Changes to a minibinder against a Sigma-70 family sigma factor

The target is a Sigma-70 family RNA polymerase sigma factor from Phycisphaerae, possibly a single domain of it.

Target sequence: MEFERFSSEVDLRRRRDSDFVDRLIRRADWLQGQDRELVLAMFDRSMSAAAISRMTGIPARQIRKRLRQLVTRLNDPRVAYVVAHHNSWNPTMKAIGQELFVHGRTMREVCQDLGLSLHCVRKNRDAIEAMALAQQHRARPSRTWRRTERGGA

Starting binder sequence: SEKEIKKELKKIFKELYKKLKKKKNVNKKYKEKVLKLIKEVVENPEKFSVEEMNSYVRLIRAFYF

A model of the two together, with the target as the first chain:
């Protein structure tokens, strides 16, 4: 059932936790204001959610919820793609990519803030997602068992 | 020195207290909790490390200013 449960998983998590933390600290620069400070407080300064709660007055459950959302976003390859490429895009696509992916705004908020139609925002979002997905496939390590000769067409 | 750094931080906390007390459009319950904690830091600075005091300043500024 479990092959190397505790010793192996603890070692892998400890190594991944170090690389994981370093990545989050670096990517905190993509964020601004409260969100940036939350990530740095938790991961650069090793503060618990309870400690952050005491120092901000905000309930710890809300601190944990926001941090989970931020960690998910900072590890989203679409967000990394936007950060890496947005300066090469036309102004509309650049703005849409920043608001939707980096800042985590809803489609409705982006339409309202940028004065754009839902069609325009959706079209640009889909284009960005397609480009990000294509890059992920080019960057993936090649694996024999995944050498997909799919019989389907 | 640590004493000199804490003396400067204490001035910063006193300023934050004054500004936060006047701050409107914030959650009053959260604000009152932070004001109480600022008072504790100002009145008992030896109970807090410099690192803790710096973190507190950064968090208060980011969330309220």
């Amino acid at each position: 059932m479990e092959f190397e449960r505790f010793s192996s998983e603890v070692d892998l998590r400890r190594r991944r936790d170090s690389d994981f933390v370093d990545r989050l600290i670096r990517r905190a620069d993509w964020l601004q204001g409260q969100d940036r400070e939350l990530v740095l407080a938790m991961f650069d300064r090793s503060m618990s959610a309870a400690a952050i709660s005491r120092m901000t007055g905000i309930p710890a459950r809300q601190i944990r919820k926001r941090l989970r959302q931020l960690v998910t976003r900072l590890n989203d390859p679409r967000v990394a793609y936007v950060v890496a490429h947005h300066n090469s895009w036309n102004p509309t696509m650049k703005a849409i990519g920043q608001e939707l992916f980096v800042h985590g705004r809803t489609m409705r908020e982006v339409c309202q803030d940028l004065g754009l139609s839902l069609h325009c925002v959706r079209k640009n979002r889909d284009a960005i997602e397609a480009m990000a997905l294509a890059q992920q496939h080019r960057a993936r390590p090649s694996r024999t068992w995944r050498r997909t000769e799919r019989g389907g067409a | 020195s640590e004493k000199e750094i804490k003396k400067e931080l204490k001035k910063i906390f006193k300023e934050l207290y004054k500004k936060l007390k006047k701050k409107k459009n914030v959650n009053k319950k959260y604000k009152e909790k932070v004001l109480k904690l600022i008072k504790e830091v100002v009145e008992n600075p030896e109970k807090f490390s410099v690192e803790e005091m710096n973190s507190y300043v950064r968090l208060i500024r980011a969330f309220y200013f």

All structures and binding outcomes here are computed predictions, not measurements.

1. How does N25D, in a binder loop, compare with the starting design, our first baseline? The mutant ranks about the same, so the baseline stays. Neither Asn25 nor Asp25 keeps steady contact with the target, which probably leaves the added negative charge little to act on.

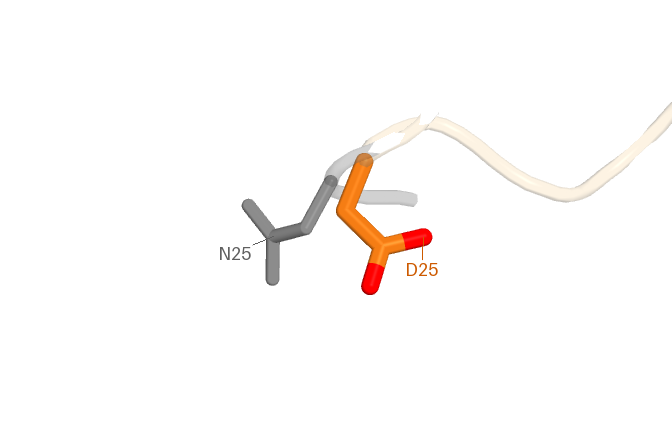
N25D, with the old side chain gray and the new one orange; target residues, blue in these close-ups, are too distant to appear. Throughout, dashed lines are the polar contacts of just the one model drawn; the text follows the consensus of the predictions, so the two can differ.

2. What happens when S1G, at the binder's N-terminus, joins S55N in its third helix? Predicted binding is stronger, and both changes enter the baseline. Position 1 makes no lasting target contact either way. Asn55 keeps serine's hydrogen bond to the target's Arg45 and also rests against target Met47 and Met55. Its longer polar side chain plausibly explains the gain, though neither change is tested alone.

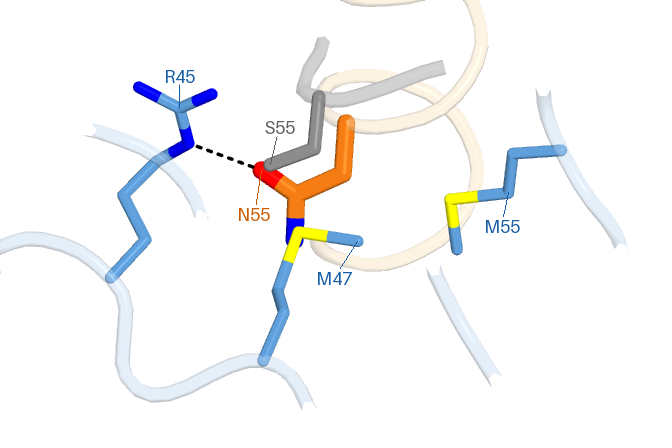
S55N with target Arg45, Met47 and Met55.

3. How does the binder fare with V34T in its second helix and F63L in its third? It ranks far lower, and both changes are dropped. In the baseline, Val34 meets the target's Thr56, while Phe63 lies against target Gln34, Leu38, Thr56 and Ile58 and hydrogen-bonds to Gln34 through its backbone. The mutant has no reliable placement. Added polarity at 34, the lost ring at 63, or both could be responsible.

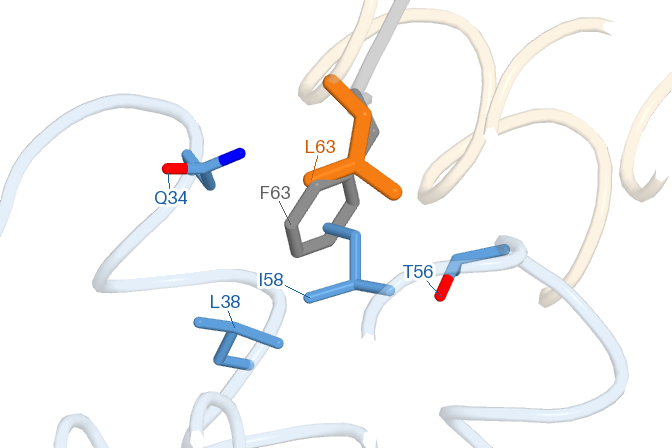
F63L with target Gln34, Leu38, Thr56 and Ile58.

4. What does L59P do in the binder's third helix? It makes predicted binding much weaker and is discarded. Leu59 nestles among the target's Glu37, Met47, Ile52, Met55 and Thr56, of which proline reaches only Glu37 and Met55. Binder Asn55 also loses its hydrogen bond to Arg45 and its contact with Met55. Proline probably underfills this largely nonpolar site and may distort the helix.

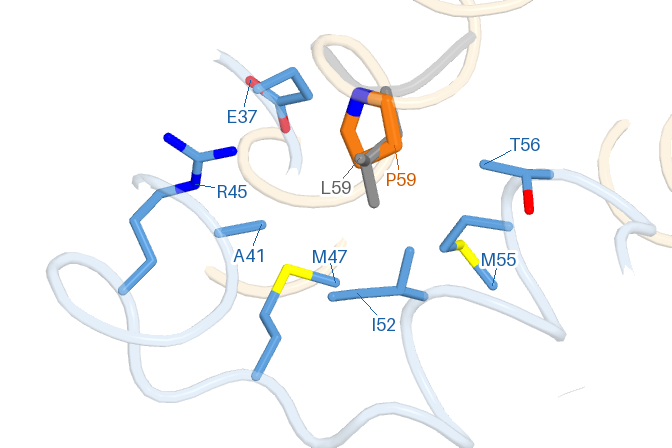
L59P with target Glu37, Ala41, Arg45, Met47, Ile52, Met55 and Thr56.

5. Where does V41T, in the binder's second helix, leave the design? The mutant ranks higher and becomes the baseline. Threonine resembles valine in shape but carries a hydroxyl. Neither residue touches the target steadily, so the contacts do not explain the gain.

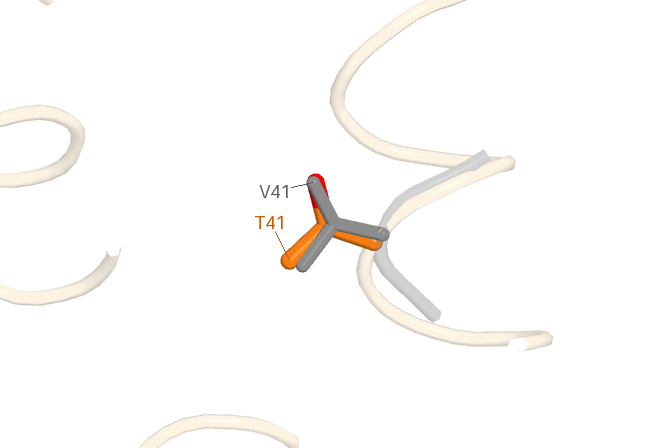
V41T, with no target residue near enough to draw.

6. What comes of pairing F48L in a binder loop with N55E? Predicted binding is weaker, so neither is kept. Position 48 has no steady target contact before or after. Glu55 replaces the hydrogen bond to the target's Arg45 with a salt bridge and touches Met47 and Met55, but sits near the similarly charged target Glu37. Binder Arg58 gains contact with Glu37, while Leu59 loses Glu37 and Ile52. Repulsion and looser packing may outweigh the salt bridge, although F48L could contribute.

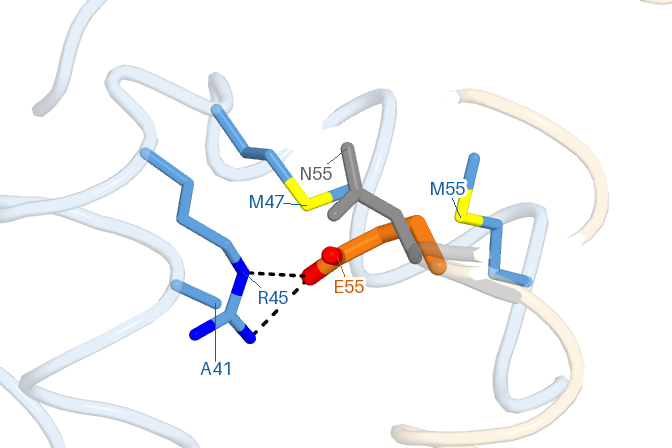
N55E with target Ala41, Arg45, Met47 and Met55.

7. How does Y56L, in the binder's third helix, compare? It ranks higher and is carried forward. Like tyrosine, leucine leans on the target's Met55, and binder Leu37 now gains contact with that methionine too. The smaller aliphatic side chain may let both helices settle around Met55.

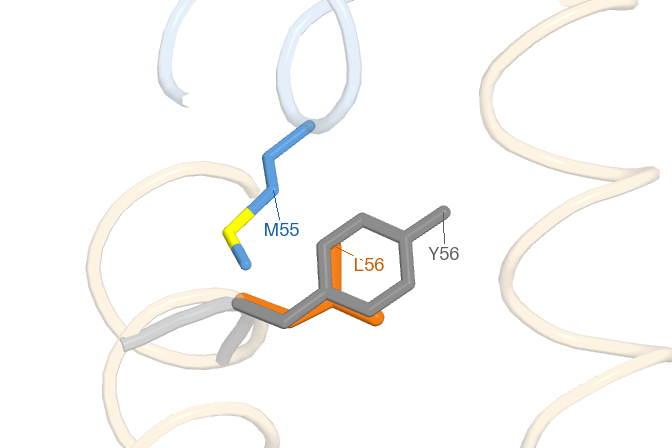
Y56L with target Met55.

8. What is the effect of I60T, further along that helix? Predicted binding is essentially unchanged, and the baseline keeps Ile60. Both residues merely graze the target's Met55, so a smaller, more polar side chain probably gives up little.

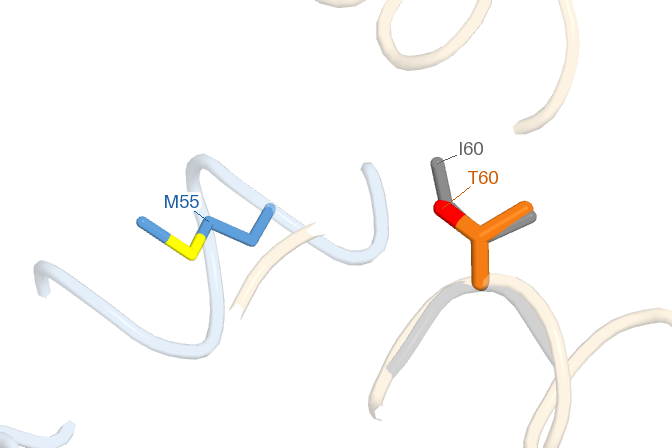
I60T with target Met55.

9. How does the design respond to L59D? The mutant ranks far lower and is set aside. The binder adopts a different pose, with Asp59 touching the target's Ala51 and Met55 and forming a salt bridge with Arg54. Leucine's contacts with Glu37, Met47, Ile52 and Thr56 are gone. A short, charged side chain seems ill suited to the original site, where it would lose water and approach Glu37.

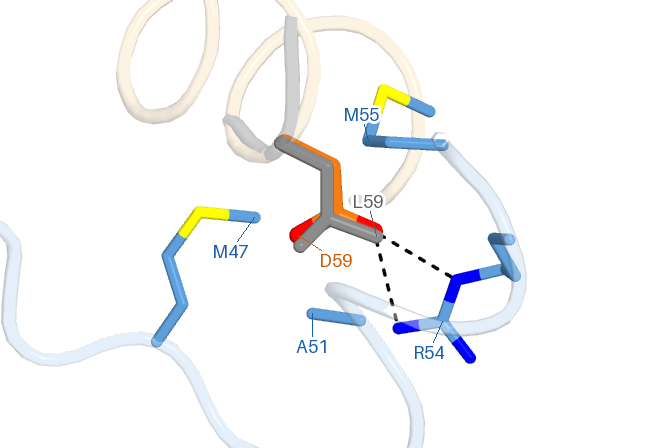
L59D, with the old binder laid onto the new pose, beside target Met47, Ala51, Arg54 and Met55.

10. What follows from F48H in the binder's loop? The ranking holds about level, and Phe48 stays. Phenylalanine only brushes the target's Arg54 in this baseline, and histidine makes no steady contact. Binder Glu52 gains a salt bridge with Arg54, without evident net benefit.

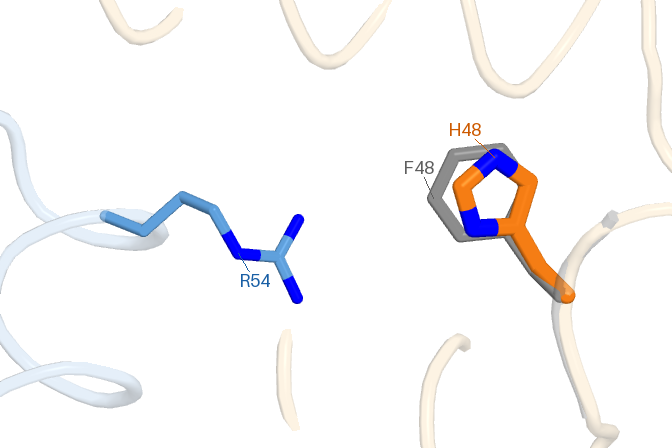
F48H with target Arg54.

11. What do F48Q and N55F do together? Predicted binding is far weaker, and the baseline stands. With no dependable pose, the new contacts are unknown. Phenylalanine's side chain cannot reproduce Asn55's hydrogen bond to the target's Arg45, and it may crowd target Met47 and Met55. Since position 48 tolerates histidine, N55F is the likelier cause, but the pair does not establish that.

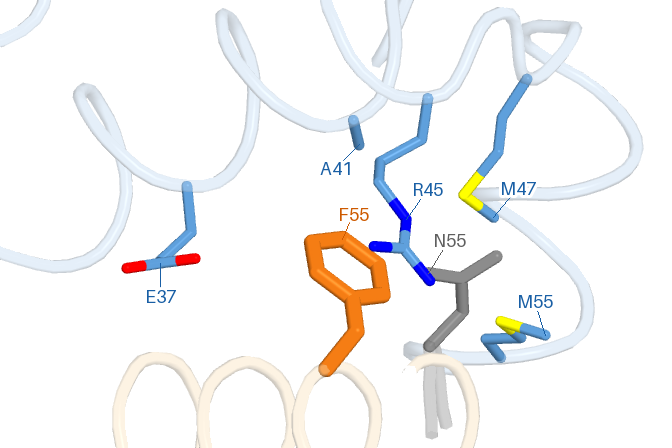
N55F with target Glu37, Ala41, Arg45, Met47 and Met55.

12. How do R58D and L59K, neighbors in the binder's third helix, fare? The mutant ranks much lower, and neither change is retained. No trustworthy pose emerges. Arg58 lies against the target's Arg45 despite their like charges, so aspartate could in principle relieve repulsion. Lysine, however, brings a charge to leucine's mostly nonpolar site. The other results at 59 make L59K suspect, while the effect of R58D alone remains unknown.

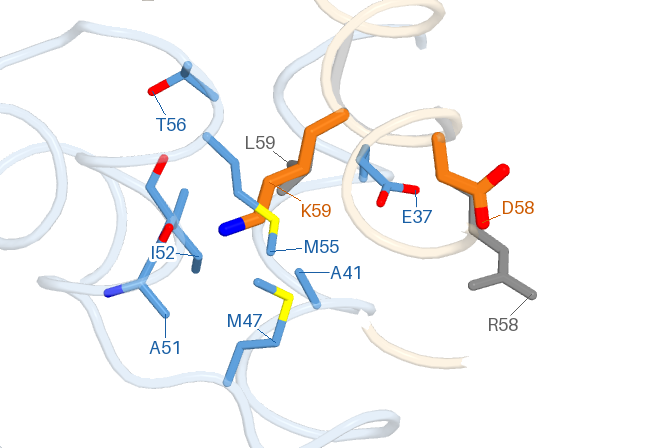
L59K and R58D, laid onto the earlier design's pose, with target Glu37, Ala41, Met47, Ala51, Ile52, Met55 and Thr56.

13. What about L37M in the binder's second helix? Predicted binding stays about the same, and leucine remains. Leu37 sits against the target's Arg54 and Met55, whereas the more flexible methionine only skims Arg54. That packing therefore appears to be a minor part of the interface.

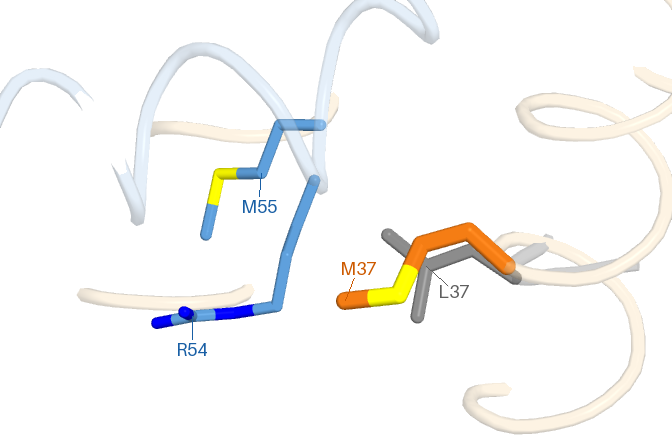
L37M with target Arg54 and Met55.

14. Where does E52D, in the binder's third helix, rank? It comes out roughly even with the baseline and is not adopted. The change shortens the side chain while preserving its charge. Both residues make only glancing contact with the target's Met55, so length probably matters little here.

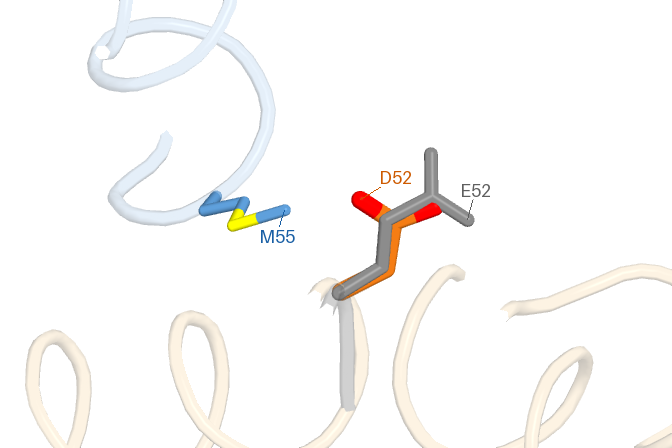
E52D with target Met55.

15. What does L59Y do to the design? Predicted binding is much weaker, so Leu59 stays. Tyrosine touches the target's Ala41, Met47 and Met55 and hydrogen-bonds to Arg45, but gives up Glu37, Ile52 and Thr56. Binder Asn55 loses its Arg45 bond and Met47 contact, and Leu37 loses Met55, although Tyr64 gains packing against target Thr56. The bulky ring seems to fit poorly and unsettle its neighbors, suggesting that shape matters alongside nonpolar character.

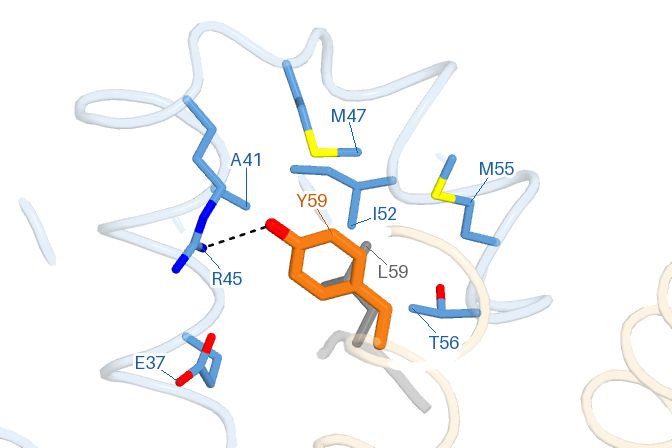
L59Y with target Glu37, Ala41, Arg45, Met47, Ile52, Met55 and Thr56.

16. How does Y30S, in the binder's second helix, compare? The two designs rank about equally, and the baseline keeps tyrosine. Tyr30 covers the target's Gly57, Ile58 and Pro59 and hydrogen-bonds to Gln62. Serine retains only Gly57, forming a hydrogen bond to its backbone. That bond may offset the lost contacts, or this loop patch may contribute little.

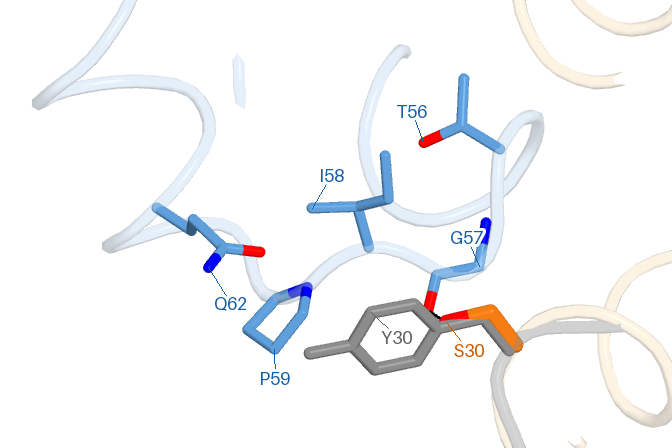
Y30S with target Thr56, Gly57, Ile58, Pro59 and Gln62.

The best design overall carries S1G, V41T, S55N and Y56L. It ranks far higher than the starting binder, and its interface is predicted with confidence.

Final binder sequence: GEKEIKKELKKIFKELYKKLKKKKNVNKKYKEKVLKLIKETVENPEKFSVEEMNNLVRLIRAFYF

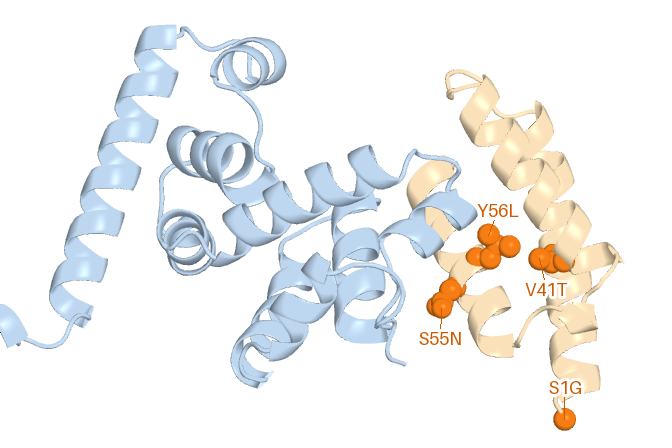
The final complex, with the target pale blue, the binder pale orange and side chains that differ from the start as orange spheres.

Against this target, the predictions favor a third helix anchored by Leu59, a medium-sized aliphatic residue that fits among the target's Glu37, Met47, Ile52, Met55 and Thr56. They also favor leucine over tyrosine at binder position 56, beside target Met55. At binder position 55, a compact, neutral hydrogen-bonding residue such as asparagine appears to suit Arg45, though it is only changed alongside other positions. Aromatic Phe63, against target Gln34, Leu38, Thr56 and Ile58, and nonpolar Val34, against Thr56, are best kept, since replacing them together is very costly. Thr41 is preferred for reasons the contacts do not reveal.

Binder positions 25, 30, 37, 48, 52 and 60 each tolerate a substitution with little predicted effect. The predictions argue most clearly against proline, a charge or a bulky ring at 59, and more tentatively against glutamate or phenylalanine at 55. A new salt bridge or hydrogen bond is not expected to make up for disturbing the packing around Leu59.